The target was a Dabb family protein from Microbacteriaceae: MTTASERLHTELLEVGVERFTSSTYKPGPVLHIVLFRFDDGVQHNRRDHAVASFHMLAQSERDGRPYIESIVSGAQLSGEDGANDYEYGFVVRFGSLGDRNYYVGEPIITDPRHYDTLHAAFKKEIGPLLRPQDGVQVMDFLPDPHRRDARRAYK

The starting binder was a nanobody, numbered sequentially along its chain: QVQLQESGGGLVQAGGSLRLSCAVSGSIFAIVITDWYRQAPGKQRELVASLTSFGGTDYADSVKGRFTITRDNAKNTVYLQMNSLKPEDTAVYYCHAHIFRLSGPPRISNYWGQGTQVTVSS

The site combined helices and loops of the target. The binder's CDR3 met target Gln59, Glu61, Pro66, Thr117 and Leu118, its framework rested on Pro112 and Arg113, and its framework and CDR2 both reached Lys124. Every structure and outcome here was computed, and none was measured in a laboratory.

## Mutant 1: Ile33 to Ala, Arg107 to Tyr

Binder Ile33, in CDR1, grazed target Leu118 and Ala121, while Arg107, in CDR3, lay against Glu61 and Pro66. Consider their mutation to Ala and Tyr, which greatly worsened predicted binding. No reliable pose emerged. Removing a positive charge beside Glu61 may have hurt, but the two mutations were not separated.

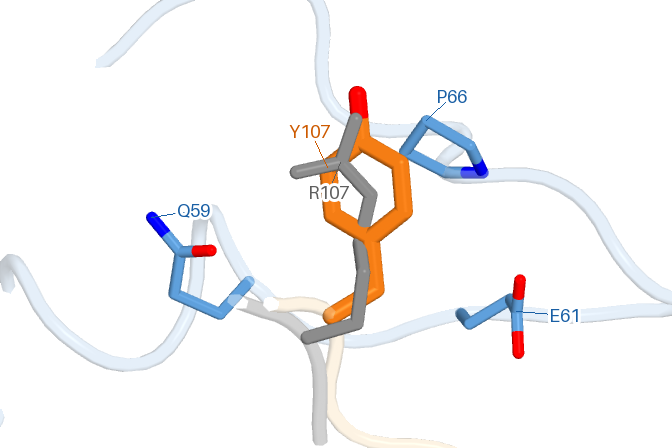
Arg107 to Tyr near target Gln59, Glu61 and Pro66, with the old side chain gray, the new one orange and the target blue. Dashes in these pictures mark polar contacts in a single prediction; only those that persist from model to model count as bonds in the text.

## Mutant 2: Phe100 to Trp

Binder Phe100, in CDR3, had no consistent contact. The thing to know about Trp here is that it left the predicted interaction about the same. The larger ring reached target Met56 and Gln59, and binder Phe54 met target His49, but binder His96 slipped off Thr117. Gains and losses may have cancelled.

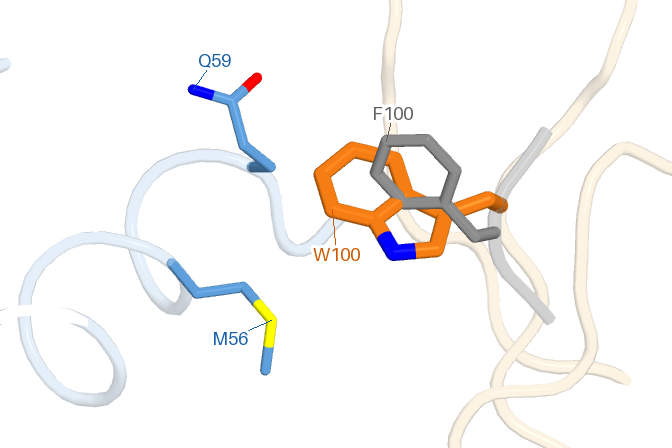
Phe100 to Trp beside target Met56 and Gln59.

## Mutant 3: Ser109 to Ala

Binder Ser109, in CDR3, hydrogen-bonded to target Glu61. Predicted engagement by the Ala mutant waned sharply, and the complex could not be placed with confidence. Ala lacks only the hydroxyl of Ser, so that group probably helped anchor the loop.

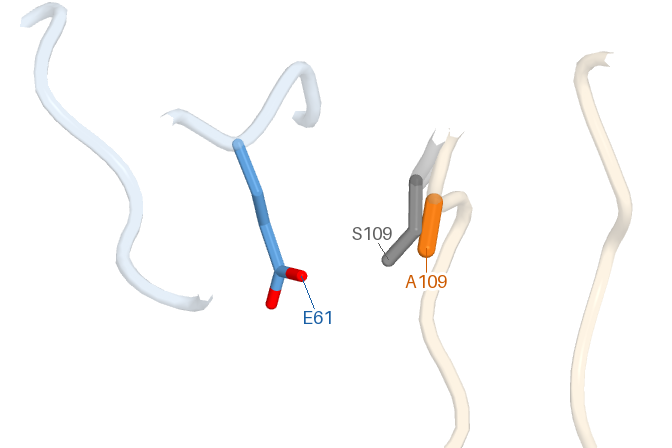
Ser109 to Ala, laid onto the earlier pose, with target Glu61.

## Mutant 4: Ser109 to Asn

Consider Asn in place of the same serine and its bond to target Glu61, which also made predicted binding far worse. No dependable structure resulted. Asn can donate hydrogen bonds, so polarity alone seemed insufficient; the size and reach of the donor probably mattered.

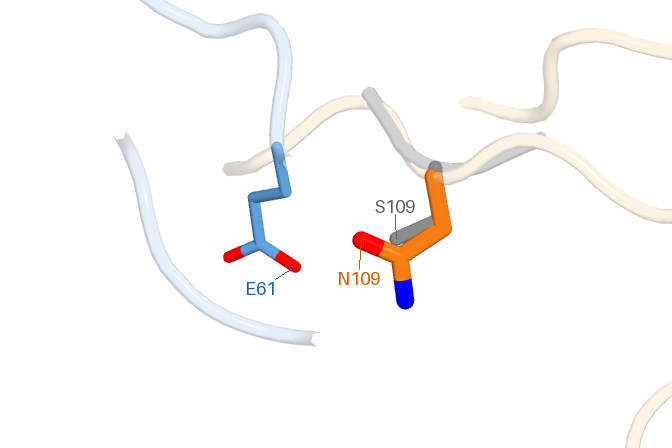
Ser109 to Asn near target Glu61.

## Mutant 5: Phe54 to Trp, Phe100 to Leu

Neither binder Phe54, in CDR2, nor Phe100 touched the target consistently. The thing to know about changing them to Trp and Leu is that it strengthened the predicted interaction, making this the best design so far. Trp54 lay against target Glu125 and hydrogen-bonded to it, as an indole NH can and a phenyl ring cannot. Leu100 only brushed Gln59. Either mutation could have contributed.

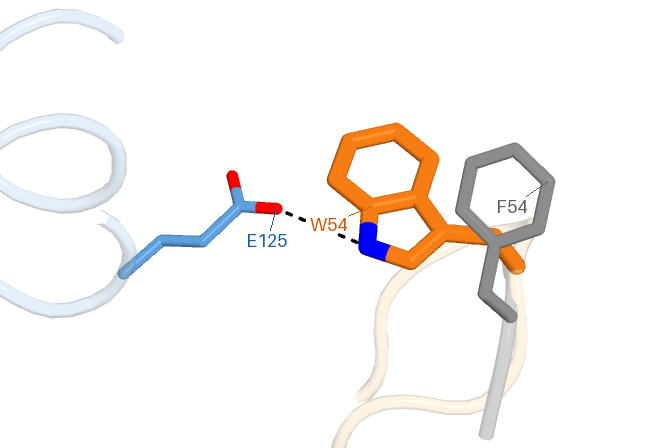
Phe54 to Trp with target Glu125.

## Mutant 6: Trp54 to Phe

This mutation reverted binder Trp54, the new partner of target Glu125, while keeping Leu100. Predicted engagement persisted essentially unchanged. Phe54 rested on His49 and Glu125 without the hydrogen bond, and binder Arg107 lost a salt bridge to Glu61. The indole's bond therefore seemed dispensable, although the best design so far kept Trp.

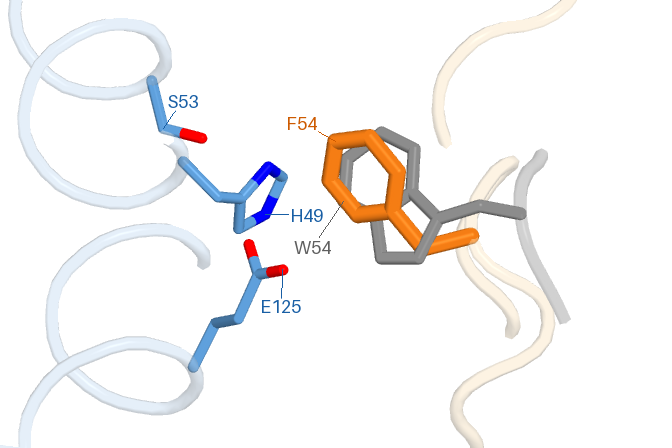
Trp54 to Phe among target His49, Ser53 and Glu125.

## Mutant 7: His98 to Gln, Ser109 to Thr

Binder His98, in CDR3, sat against target Thr117 and Leu118, hydrogen-bonding to the former and to the latter's backbone; Ser109 bonded to Glu61. Consider Gln98 with Thr109, which severely worsened predicted binding and left the pose uncertain. Both can form hydrogen bonds, but Gln lacks a ring and Thr adds a methyl, so either might have fitted poorly.

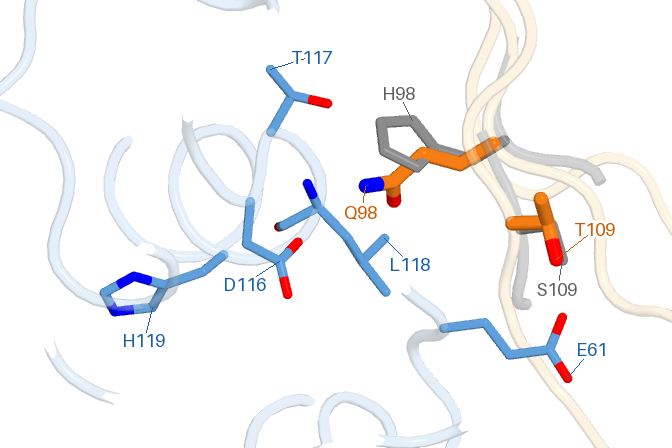
His98 to Gln and Ser109 to Thr, laid onto the earlier pose, with target Glu61, Thr117 and Leu118.

## Mutant 8: Ile33 to Thr, His98 to Tyr

Binder Ile33 skimmed target Leu118 and Ala121, and His98 held Thr117 and Leu118. The thing to know about Thr33 with Tyr98 is that it weakened the predicted interaction. Thr33 kept the light contacts. Tyr98 bonded to Asp116, Thr117 and the backbone of Thr117 and Leu118, yet binder His96 no longer rested on Thr117. The larger ring may have displaced its neighbor, though Thr33 could share the blame.

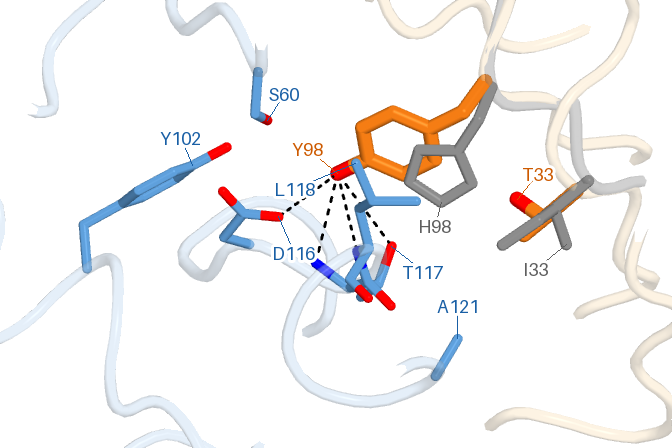
His98 to Tyr and Ile33 to Thr, with target Asp116, Thr117, Leu118 and Ala121.

## Mutant 9: Asp58 to Tyr, His98 to Tyr

Binder Asp58, in CDR2, formed a salt bridge with target Lys124, while His98 gripped Thr117 and Leu118. With Tyr at both positions, predicted engagement fell steeply and no credible pose remained. Tyr98 had allowed a pose in mutant 8, so a bulky ring at 58 may have added to the damage.

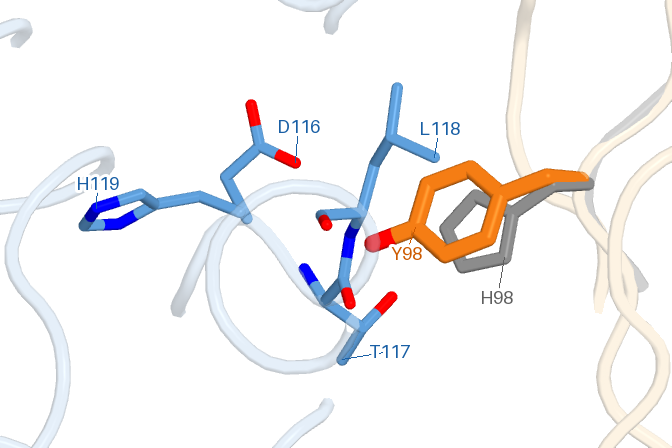
His98 to Tyr, laid onto the earlier pose, with target Asp116, Thr117, Leu118 and His119.

## Mutant 10: His96 to Phe, Leu100 to Thr

Binder His96, in CDR3, touched and hydrogen-bonded to target Thr117; Leu100 brushed Gln59. Consider Phe96 with Thr100, which worsened predicted binding. Phe96 still lay against Thr117 but could not hydrogen-bond, and Thr100 made no lasting contact. The missing bond was a plausible cause, though not an isolated one.

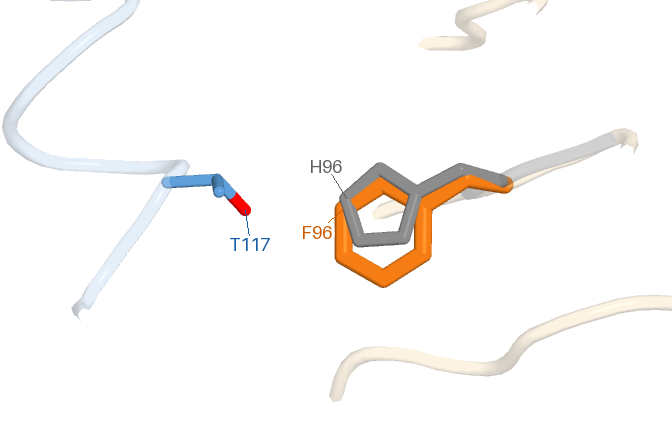
His96 to Phe beside target Thr117.

## Mutant 11: Trp54 to Tyr, Pro106 to Ser, Arg107 to Phe

Binder Trp54 bonded to target Glu125, Pro106 in CDR3 grazed Gln59, and Arg107 lay on Pro66 and Glu61, salt-bridging the latter. The thing to know about Tyr54, Ser106 and Phe107 together is that they greatly weakened the predicted interaction. No trustworthy pose appeared. As in mutant 1, an aromatic ring had replaced Arg107, which cast suspicion on the lost charge without proving it responsible.

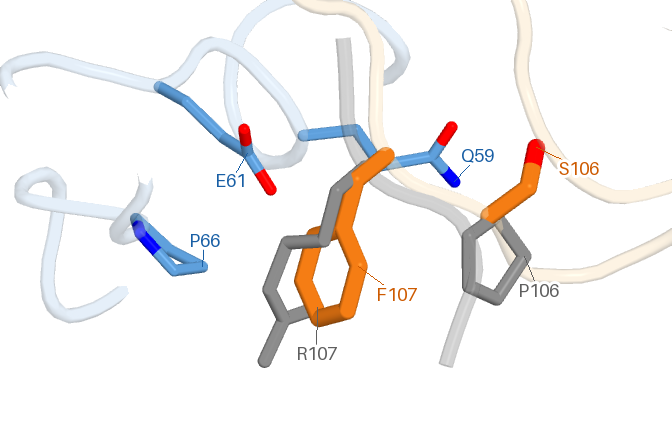
Arg107 to Phe and Pro106 to Ser near target Gln59, Glu61 and Pro66.

## Mutant 12: Leu100 to Pro

Binder Leu100 had only slight contact with target Gln59. Predicted engagement by the Pro mutant dropped drastically, with no reliable placement. So small a contact could hardly explain this. Proline restricts the backbone and removes its NH, and may have distorted CDR3.

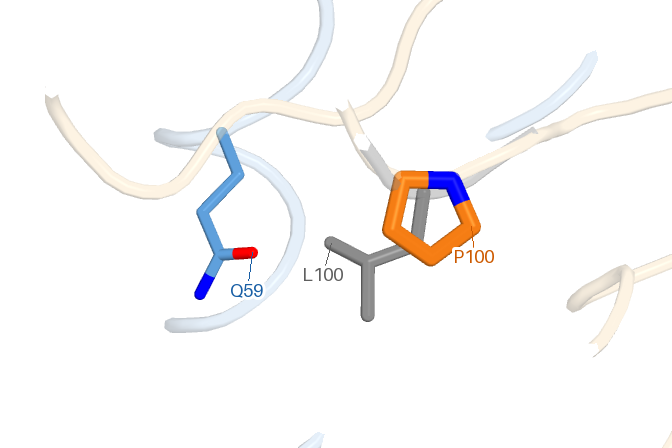
Leu100 to Pro near target Gln59.

## Mutant 13: Ser109 to Asp

Binder Ser109 still donated its hydrogen bond to target Glu61. Consider Asp there, which made predicted binding far worse and yielded no convincing pose. Like Ala and Asn, it lacked the small hydroxyl, and its negative charge would probably also repel Glu61.

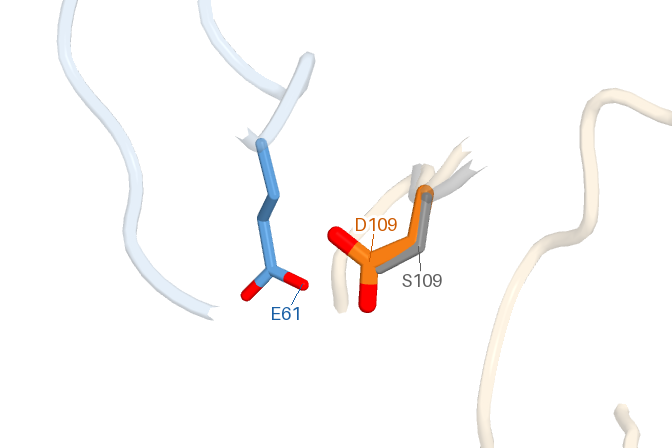
Ser109 to Asp, laid onto the earlier pose, with target Glu61.

## Mutant 14: His98 to Phe, Leu100 to Tyr, Asn110 to Asp

Within CDR3, His98 bonded to target Thr117 and Leu118, Leu100 skimmed Gln59, and Asn110 lightly touched Glu61, Tyr102 and Thr117. The thing to know about Phe98, Tyr100 and Asp110 together is that they weakened the predicted interaction severely. The pose was unresolved. Phe cannot make histidine's hydrogen bonds, and Asp brought negative charge near Glu61, but the individual effects were unknown.

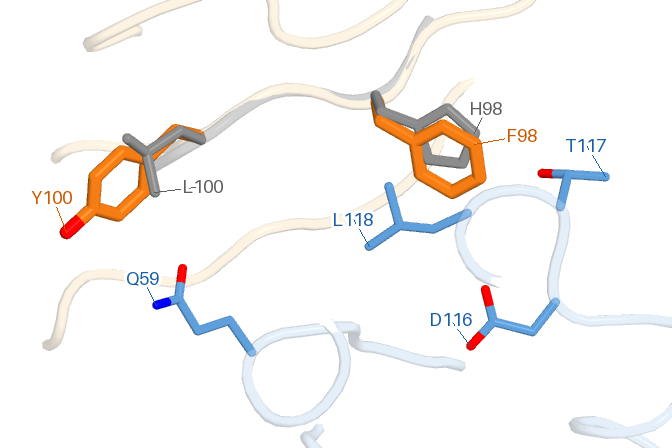
His98 to Phe and Leu100 to Tyr, laid onto the earlier pose, with target Gln59, Thr117 and Leu118.

## Mutant 15: Gly56 to Phe

Binder Gly56, in CDR2, had no regular partner on the target. Predicted engagement by the Phe mutant intensified, and it became the best design so far. The ring settled on target Lys124 and Glu125, and binder Trp54 gained contact with His49, although binder Gln44 lost a hydrogen bond to target Thr110. Phe probably helped by covering the nonpolar stems of the two charged side chains.

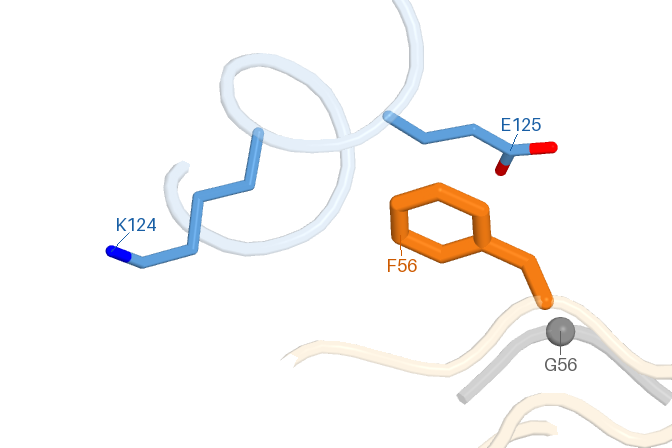
Gly56 to Phe with target Lys124 and Glu125.

## Mutant 16: Pro106 to Gly

Binder Pro106 now rested against target Gln59. Consider Gly in its place, which left predicted binding about the same. Gly106 made only glancing contact with Gln59, suggesting that the ring's packing and rigidity contributed little. The best design so far retained Pro.

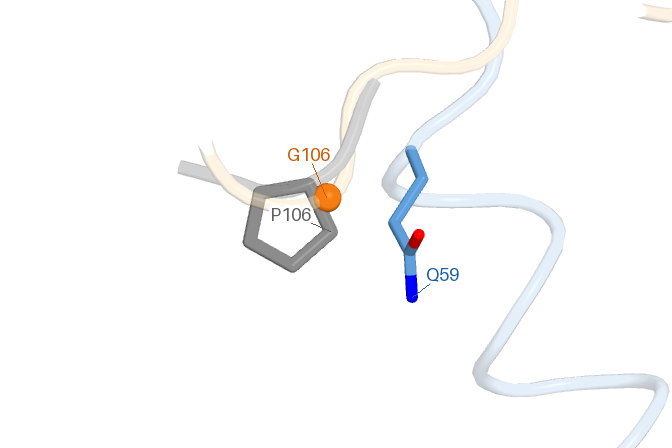
Pro106 to Gly beside target Gln59.

## Mutant 17: Thr52 to Tyr, Asp58 to Thr, Leu100 to Gly

Binder Thr52, in CDR2, had no stable contact, Asp58 salt-bridged target Lys124, and Leu100 grazed Gln59. The thing to know about Tyr52, Thr58 and Gly100 together is that they strengthened the predicted interaction, and all were carried forward. Tyr52 lay on Ala121 and Glu125 and hydrogen-bonded to the Ala121 backbone, while binder Trp54 gained a bond to target His49. Thr58 only brushed Lys124, binder Leu47 lost contact with it, and Gly100 had no steady partner. The new CDR2 contacts may have outweighed the lost salt bridge, though no single mutation could be credited.

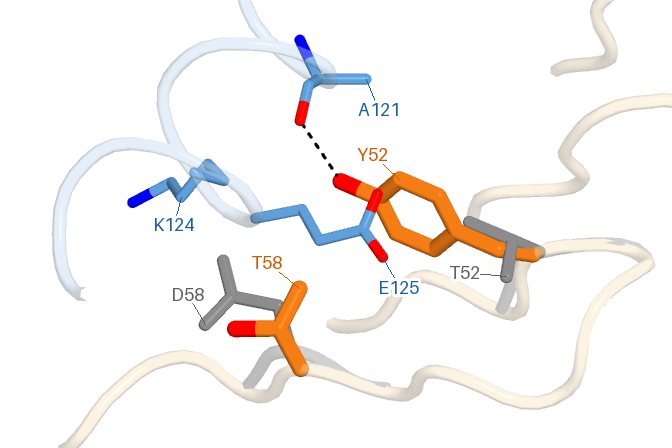
Thr52 to Tyr and Asp58 to Thr, with target Ala121, Lys124 and Glu125.

## The design and its target

Mutant 17 was the best overall, with a confidently modelled interface and far better predicted binding than the start. It carried Tyr52, Trp54, Phe56, Thr58 and Gly100.

Its sequence was: QVQLQESGGGLVQAGGSLRLSCAVSGSIFAIVITDWYRQAPGKQRELVASLYSWGFTTYADSVKGRFTITRDNAKNTVYLQMNSLKPEDTAVYYCHAHIGRLSGPPRISNYWGQGTQVTVSS

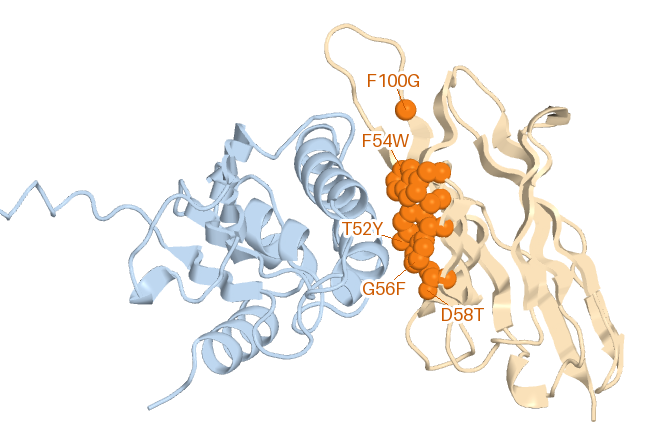
The final complex, with the target pale blue, the binder pale orange and side chains that differ from the start as orange spheres.

The predictions favored preserving the polar core of CDR3. Around target Glu61, that meant a small hydroxyl at binder 109, positive side chains at 101 and 107, and Ile108 pairing its backbone with target Gln59 and Glu61. At target Thr117 and Leu118, it meant compact, hydrogen-bonding histidines at binder 96 and 98, although these, like Arg107, were only changed alongside other residues. Framework Tyr37, Arg45 and Trp112 covered target Pro112 and were never varied.

The room for predicted gains lay mainly in CDR2, where aromatic side chains at 52, 54 and 56 covered target His49, Met56, Ala121 and Glu125. Binder 100 and 106 could do without large side chains, and the salt bridge from 58 was expendable in the final combination. The predictions argued against replacing Ser109, placing acids near Glu61, putting proline at 100, and trading His96, His98 or Arg107 for hydrophobic rings.